# Swapping side chains in an antibody against a Devosia plasmid stabilization protein

The starting design is an antibody Fv whose loops straddle a helix of its target, a plasmid stabilization protein from Devosia.

Target sequence: MTVTISEEAQGDLESIAYFIGMDNPLRAASFVEELVAHCHTLVDHPLRYPLVPDFEERNLRRMPYRGYSVFYQVTGKDVAVIHILNDARDHRTILES

Starting design: VH: QVQLVQSGAEVKKPGSSVKVSCKASGGLISKSIISWVRQAPGQGLEWMGWIVPISGTTNYAQKFQGRVIITADESSNTAYMELNSLKSEDTAVYYCAKEDVYPGRSGSYPYLKYTVIWGQGTMVTVSS VL: DIVLTQTPLSLPVSLGDQASISCRSSQSPSLFSFLPHLHWYLQKPGQSPKLLIYKSKNRSSGVPDRFSGSGSGTDFTLKISRVEAEDLGVYFCSQNVTFLYQTFGAGTKLELK

In silico complex, binder last:
């Protein structure tokens, strides 16, 4: 079983790092490492987090972490992280594209 | 289009201080990260530090900690680098560089396009 | 700190030659294991540095397609397929993976034989 972070999610992580880093650069670096480490925990029991309402047909799930949401899909033995978004934002427009 | 114009060349004595200015036009320093990099004659590039002007947050290379002060004045759209206790080894061209942080669309985070603009450089000569 | 080692330090060429410049980092310059924040700059004589390649392989705006970057882990390469006179100067690799600080390689001078 592998966990893959998509190009879109990699871009999300970079943006999160710059958003936090504009005020707290040490925390930006440490927090992005925490998010990535948490993404990789999905190798174990990836179905433990619920399907996203209105996106069930796409098998989209959400793992929360400290004010952020990791959106991912499980296909067979593989996990794909699709987006990583701040909880304060409206996710629907981003997820629908 | 963004331009960075730096203050003119300076000749300084050991033990003194220098303050180099970096004025932006065509873009705001408050929407960016401003870095300072120096280059001794015939040598490579050496990062000194950066500032996020909107928050005033700074970070300095360990080599310069305690000797460098980077500041920004949003009202004049100008960043500054001050280097204290000058030594002959500080003879170099000092550059500022600006990297813009673009606003996100429709609830997205701010993002970078890796658009980096450099000033023309300021020669600082330290000699007795 | 991440130390960047460039080879060669001097690269004499004829116009039209291929050129290859190596940058090896002391540890992976990735904020995450898959996003190398390793960049390439060109400094022409008497000019400020200019960004050529960002994040290992992406050409900056206006950079000709004869420039290409590659590499992963700790080993990175800049290639120029056909050297032109405007390509002469000093090439620096750079990393800023932590968003805290930046380091540079020592530079590779691309010069005519």
């Amino acid at each position: 079983m592998t966990v893959t972070i998509s190009e879109e999610a990699q871009g999300d992580l970079e943006s999160i790092a710059y958003f936090i880093g504009m005020d707290n650069p040490l925390r930006a670096a440490s927090f992005v490492e925490e998010l990535v480490a948490h993404c990789h925990t999905l190798v174990d029991h990836p179905l433990r987090y619920p399907l996203v309402p209105d996106f069930e047909e796409r098998n989209l799930r959400r793992m929360p972490y400290r004010g952020y949401s990791v959106f991912y899909q499980v296909t067979g033995k593989d996990v794909a992280v699709i987006h990583i978004l701040n909880d304060a934002r409206d996710h629907r427009t981003i997820l629908e594209s | 289009q963004v331009q960075l114009v730096q203050s003119g060349a300076e000749v300084k004595k050991p033990g003194s201080s220098v303050k180099v200015s970096c004025k932006a036009s065509g873009g705001l320093i408050s929407k960016s990260i401003i870095s300072w990099v120096r280059q001794a004659p015939g040598q490579g590039l050496e990062w000194m530090g950066w500032i996020v002007p909107i928050s005033g947050t700074t970070n300095y290379a360990q080599k310069f900690q305690g000797r460098v002060i980077i500041t920004a004045d949003e009202s004049s759209n100008t960043a500054y680098m001050e280097l204290n206790s000058l030594k002959s080894e500080d003879t170099a061209v000092y550059y500022c560089a600006k990297e813009d942080v673009y606003p996100g669309r429709s609830g997205s985070y701010p993002y970078l396009k890796y658009t980096v603009i450099w000033g023309q450089g300021t020669m600082v000569t330290v000699s007795s | 700190d991440i130390v960047l080692t460039q080879t060669p330090l001097s690269l004499p060429v004829s116009l039209g030659d291929q050129a290859s410049i190596s940058c090896r980092s002391s540890q992976s310059p990735s904020l995450f294991s898959f996003l190398p924040h390793l960049h390439w700059y060109l400094q022409k004589p008497g000019q400020s540095p200019k960004l050529l390649i960002y994040k290992s392989k992406n050409r900056s705006s206006g950079v000709p397609d004869r420039f290409s970057g590659s590499g992963s882990g700790t080993d990175f390469t800049l290639k120029i397929s056909r050297v032109e006179a405007e390509d002469l100067g000093v090439y620096f690799c750079s990393q800023n993976v932590t968003f805290l600080y930046q380091t540079f390689g020592a530079g590779t001078k691309l010069e005519l034989k």

Numbering is sequential along each chain. Binder residues are marked heavy or light, and unmarked residues belong to the target. Heavy I33, heavy L112 and light F99 gather around Y18, light K55 forms a salt bridge with E14, and heavy Y109 reaches toward Y68, N86 and R89. Binding was never measured, so every structure and outcome here is a prediction.

Each step modifies the template, the best design so far.

## Heavy E99S, heavy S108G, light F99I

Can the interface take three smaller side chains? Predicted affinity falls. In the template, heavy E99 grazes Y18, the backbone of heavy S108 hydrogen-bonds to R89, and light F99 covers A17 and Y18. The variant cannot be placed reliably, leaving the cause open.

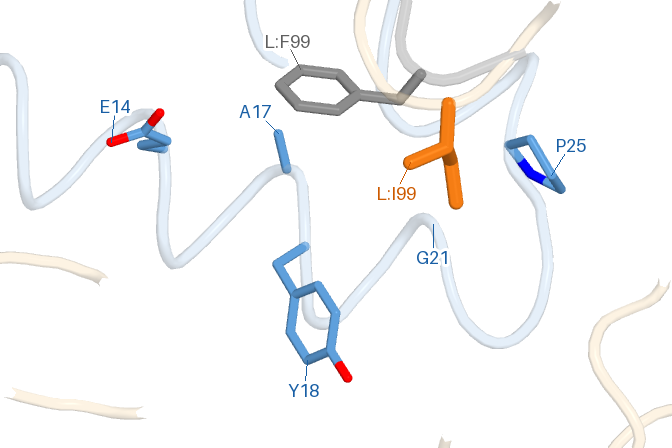
Light F99I near A17 and Y18, with the old side chain gray, the new one orange and target residues blue. Dashes in these pictures mark polar contacts in a single prediction; the discussion ignores those that don't recur across predictions.

## Heavy Y111F, light K55R, light F99L

What do conservative swaps achieve? They are predicted to be harmless, and the template stays. Light R55 keeps the salt bridge to E14, light L99 still meets A17 and Y18, and heavy F111 settles against S15. Similar chemistry seems to do similar work.

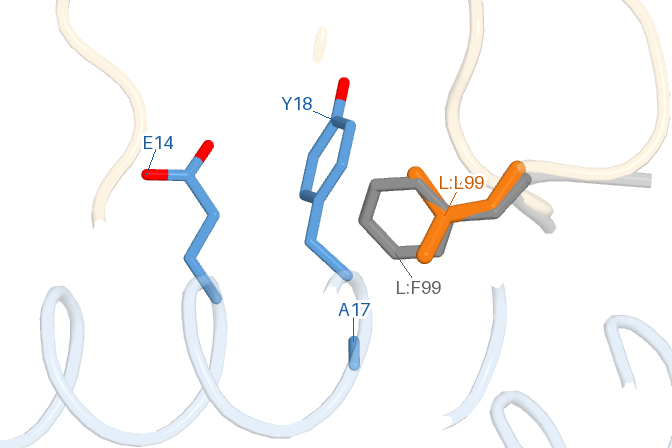
Light F99L beside E14, A17 and Y18.

## Heavy S108R, light F34Y

Does an added charge and a ring hydroxyl matter? The rank hardly moves, so neither is kept. Heavy R108 only brushes R89, without the earlier backbone hydrogen bond, while light Y34 rests against I5 and Q10 as phenylalanine does.

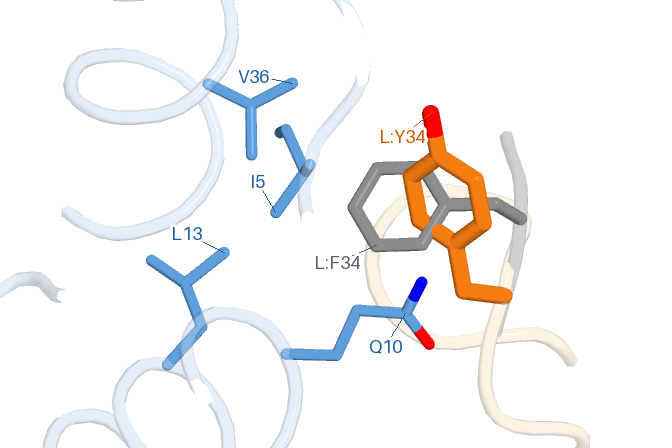
Light F34Y beside I5 and Q10.

## Heavy G107S, light L31V

What if a glycine grows and a leucine shrinks? Predicted affinity is about level, and the template stands. The original residues provide a backbone hydrogen bond to R89 and contact with V32, respectively. The new pose is too uncertain to show whether either survives.

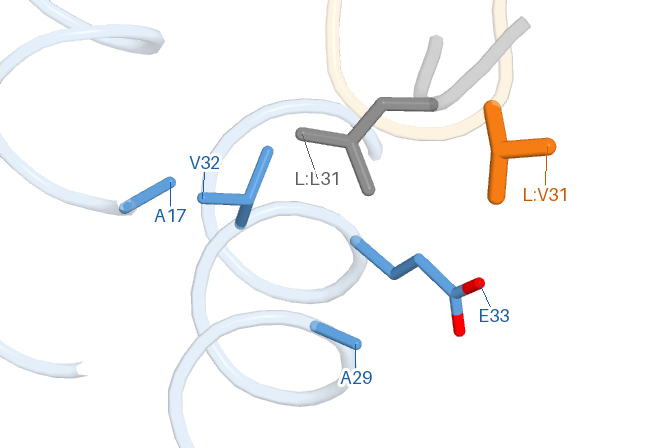
Light L31V near A29, V32 and E33.

## Heavy E99S, heavy L112P, light H37K

How does a more positive, more rigid surface fare? It ranks about the same and is set aside. Light K37 gains a salt bridge to E14 and a hydrogen bond to Y18, heavy P112 touches both, and heavy S99 loses a faint Y18 contact. New bonds need not bring a net gain.

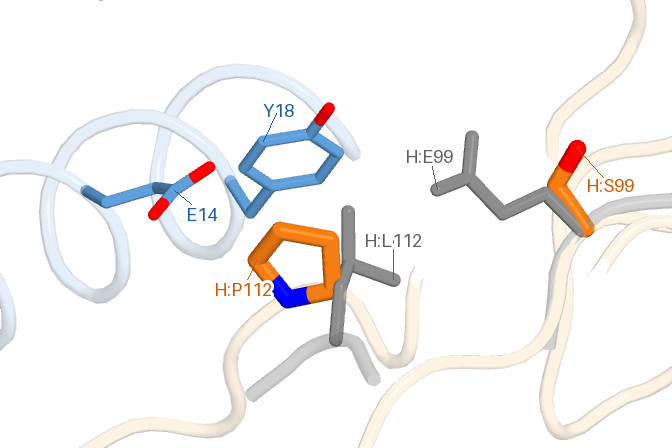
Heavy L112P and heavy E99S near E14 and Y18.

## Heavy L112A, light F32L, light V97L

Can hydrophobic bulk be redistributed? Doing so is predicted to be harmless, leaving the template unchanged. Heavy A112 still reaches Y18. Light L32 keeps V32 but releases L13 and V36, suggesting those contacts are dispensable, and light L97 makes no lasting contact.

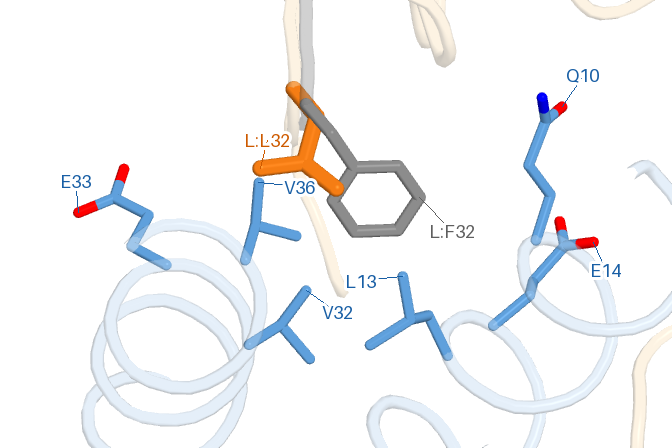
Light F32L near L13, V32 and V36.

## Heavy P110Y, light F34P, light F99L

What if one loop loses a proline, another gains one, and a third loses a ring? This is predicted to impair binding. Template contacts at stake include heavy P110 with S15 and F19, and light F34 with I5 and Q10. Moving prolines may reshape loops, but no dependable pose confirms it.

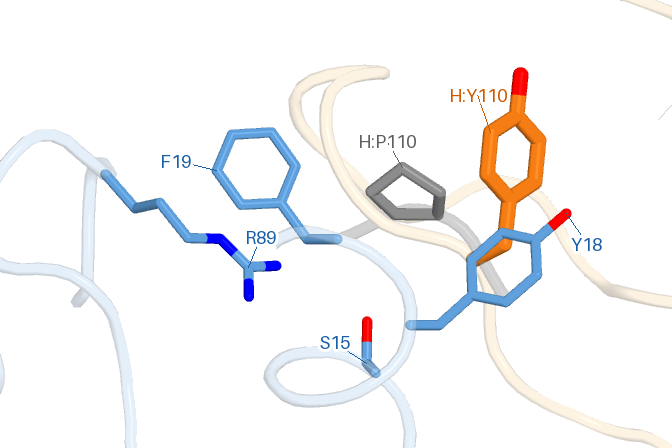
Heavy P110Y near S15, Y18 and F19.

## Heavy Y111N, light T98L

What comes of trading a ring for an amide and threonine for leucine? Predicted affinity rises, and both swaps enter the template. Light T98 skims A29, whereas light L98 lies against A17, plausibly a better hydrophobic match. Heavy N111 has no stable contact, and heavy Y114 loses its hydrogen bond to E14. Neither swap can be credited alone.

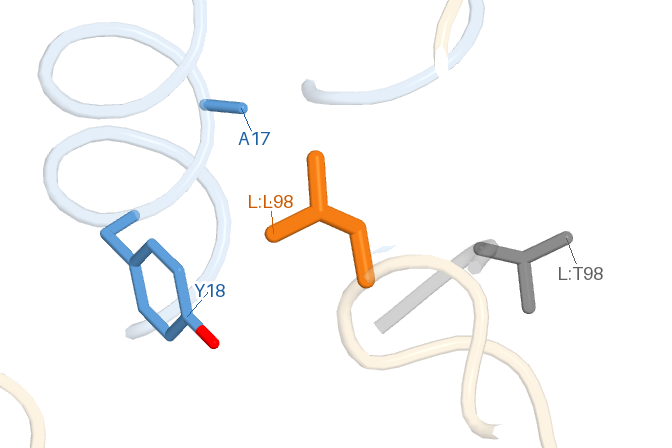
Light T98L near A17 and Y18, with the old binder laid onto the new pose.

## Heavy V52M, heavy S108G, light F34L

How do three more flexible residues do? The design ranks higher and becomes the template. The pose shifts, and heavy M52 extends valine's M22 contact to Y18 and G21, as its length might allow. Light L34 meets I5 and V36 while its backbone hydrogen-bonds to Q10, and heavy G108 grazes R89. Heavy Y109 also gains S15, I16 and F19, so the benefit may be shared.

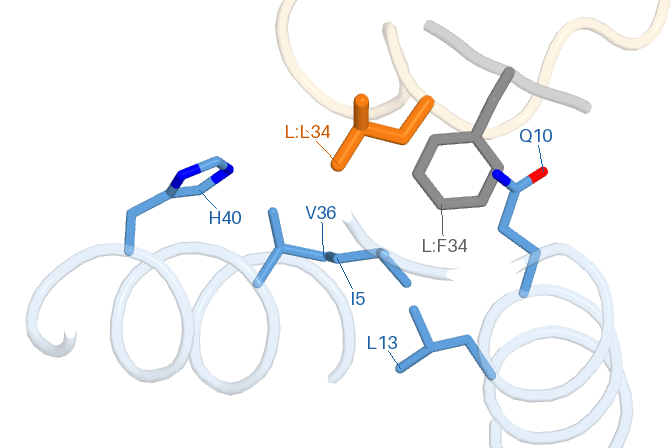
Light F34L near I5, Q10 and V36.

## Heavy Y109P, light K57S

Can a tyrosine and a lysine be spared? Replacing them is predicted to be harmful. Heavy Y109 spans S15, I16 and F19 and hydrogen-bonds to Y68 and N86, while proline, in a shifted pose, meets only H83. Light S57 also gives up a salt bridge to E7. Either loss could matter.

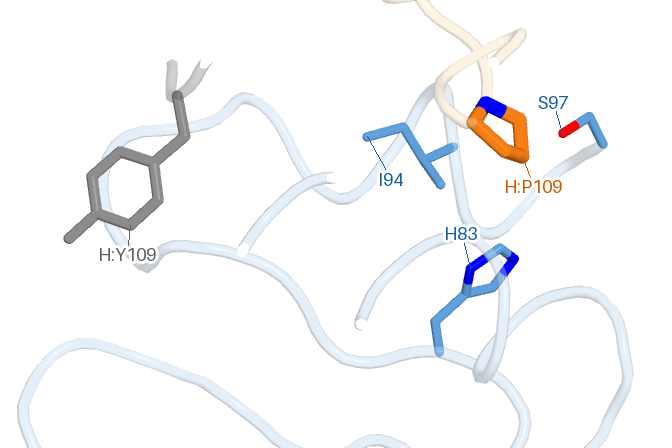
Heavy Y109P near H83, I94 and S97, with the old binder laid onto the new pose.

## Heavy N111Y, light V97N

What if the earlier tyrosine returns alongside a new asparagine? The pair is predicted to improve binding and joins the template. Heavy 111 just brushes S15 either way, and light 97 stays off the target, so the contacts do not explain the gain.

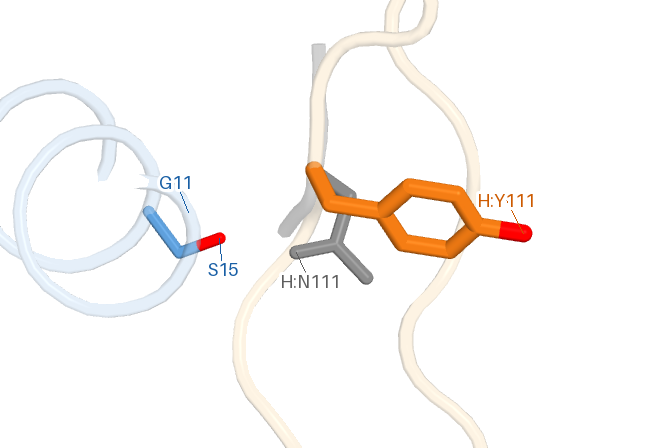
Heavy N111Y near G11 and S15.

## Heavy P110Y, light L31P

Does exchanging a heavy-chain proline for a light-chain one count? Predicted affinity barely changes, and the template stays. Heavy Y110 preserves the Y18 contact and backbone hydrogen bond to S15, and light P31 still meets E33. Heavy Y111 gains a hydrogen bond to D12 as heavy Y109 loses one to Y68, perhaps an even trade.

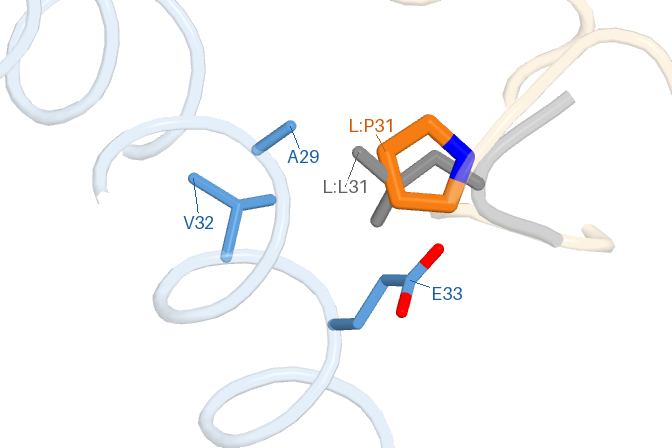
Light L31P near A29, V32 and E33.

## Heavy S55I, heavy Y109V

Can branched hydrocarbons replace two hydroxyl-bearing residues? Predicted affinity falls sharply. Heavy S55 hydrogen-bonds to the backbone of M22, and heavy Y109 to Y68 and N86. Neither new side chain can form such bonds, a plausible cause, although the variant has no trustworthy pose.

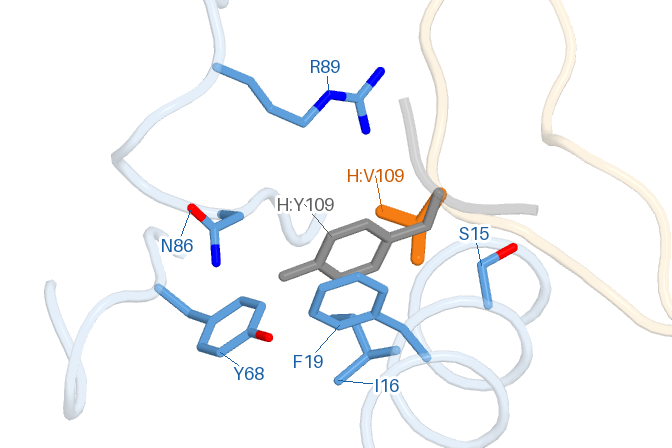
Heavy Y109V near F19, Y68 and N86.

## Heavy S32I, heavy W50V, light P29H

What if a tryptophan shrinks amid two peripheral swaps? The design ranks far lower. Heavy W50 lies against P25, a favorable pairing of rings that valine fails to replace, and heavy M52 loses Y18. Heavy I32 and light H29 hold no target contact, though they could disturb their loops.

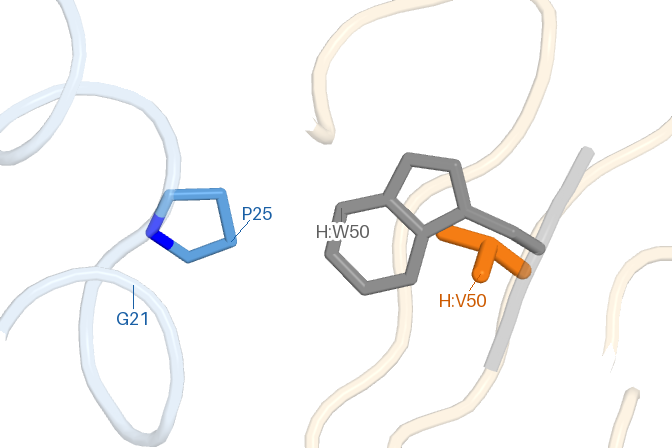
Heavy W50V near G21 and P25.

## Light L98R, light F99I

Does this hydrophobic pair accept a charge and a smaller neighbor? The swaps are predicted to impair binding. Light R98 abandons V32, and light I99 keeps A17 but loses Y18. Arginine probably suits this nonpolar patch poorly, and isoleucine may lack reach.

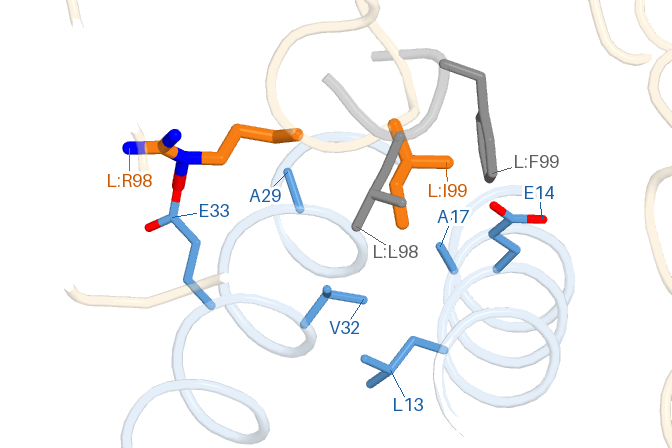
Light L98R and light F99I near A17 and V32, with the old binder laid onto the new pose.

## Heavy S55T, heavy G108N, heavy Y114F

What about adding a methyl and an amide while removing a hydroxyl? Predicted affinity falls. Heavy T55 keeps the bond to M22, and heavy N108 still skims R89. Heavy F114, however, loses the hydrogen bond and most contact with E14, making the missing hydroxyl the likeliest cause.

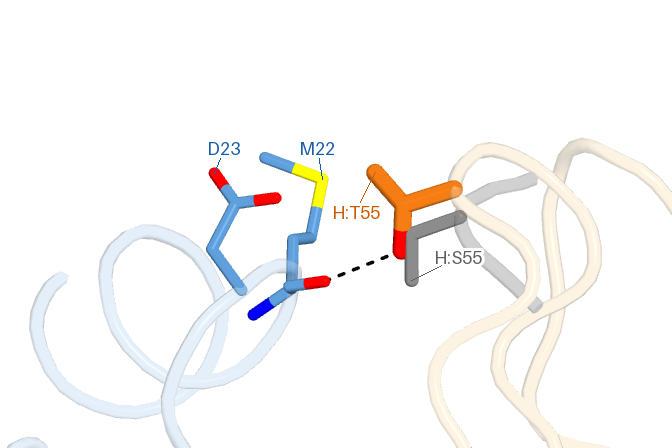
Heavy S55T beside M22 and D23.

## Heavy P110Y, light L31P, light F32L

What happens when an earlier pair is joined by light F32L? The trio is predicted to be helpful and is carried forward. The pair alone is neutral on the same template, so light F32L tips the balance in this setting. It has no steady contact before or after, suggesting an indirect effect. Heavy Y110 keeps S15 and Y18, and heavy S106 gains I94, while light P31 leaves E33 and heavy Y109 trades S15, I16 and F19 for R89.

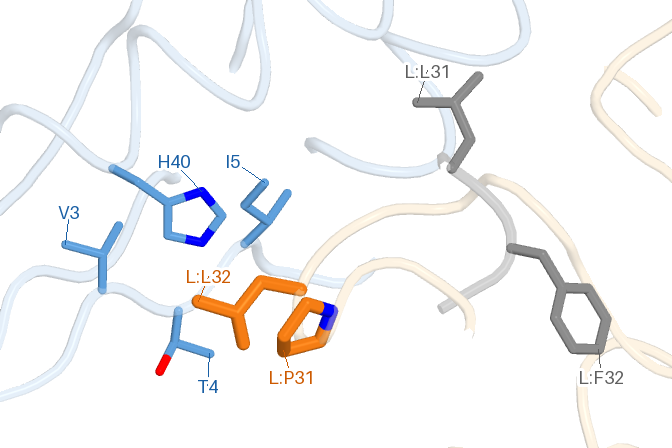
Light L31P and light F32L with I5 and H40, the old binder laid onto the new pose.

## Heavy Y109P, light S56V, light F99L

Can the repositioned tyrosine become proline, alongside two aliphatic swaps? The variant ranks lower. Heavy P109 retains R89 but loses N86, light L99 retains A17 but loses Y18, and light V56 stays clear of the target. Either missing aromatic ring could be responsible.

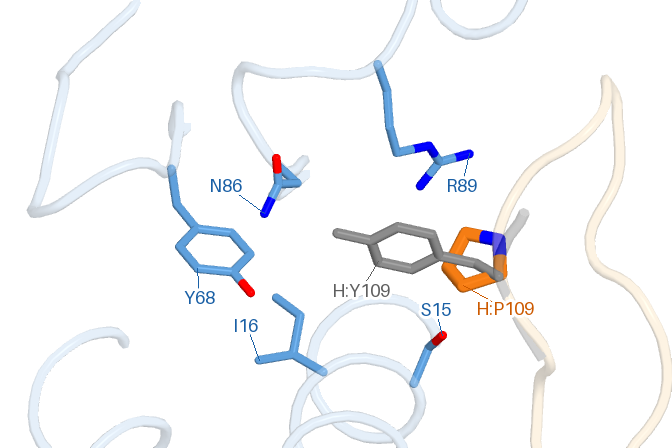
Heavy Y109P near Y68, N86 and R89.

## What this target wants from a binder

The best design carries heavy V52M, S108G and P110Y with light L31P, F32L, F34L, V97N and T98L. It ranks far higher than the start, and its interface is predicted with moderate confidence.

Final design: VH: QVQLVQSGAEVKKPGSSVKVSCKASGGLISKSIISWVRQAPGQGLEWMGWIMPISGTTNYAQKFQGRVIITADESSNTAYMELNSLKSEDTAVYYCAKEDVYPGRSGGYYYLKYTVIWGQGTMVTVSS VL: DIVLTQTPLSLPVSLGDQASISCRSSQSPSPLSLLPHLHWYLQKPGQSPKLLIYKSKNRSSGVPDRFSGSGSGTDFTLKISRVEAEDLGVYFCSQNNLFLYQTFGAGTKLELK

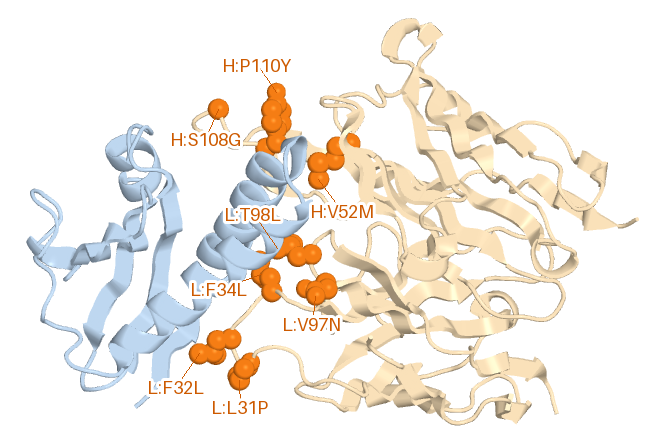
The final complex, with the target pale blue, the binder pale orange and side chains that differ from the start as orange spheres.

The predictions favor hydrophobic cover from A17 to V32: tryptophan at heavy 50 against P25, methionine at heavy 52 across Y18 and M22, leucine at light 98 against V32, and phenylalanine at light 99 over A17 and Y18. They also favor polar partners, with a small hydroxyl residue at heavy 55 for the M22 backbone, and tyrosine at heavy 114 plus a positive charge at light 55 for E14. Heavy 109 fares best as tyrosine near N86 and R89.

They argue against proline or valine at heavy 109, shrinking heavy 50, removing the hydroxyls at heavy 55 and 114, and placing arginine at light 98. At light 99, isoleucine appears only in lower-ranked designs, while leucine is tolerated where it still reaches Y18. Because the swaps come in groups, these single-position preferences remain inferences.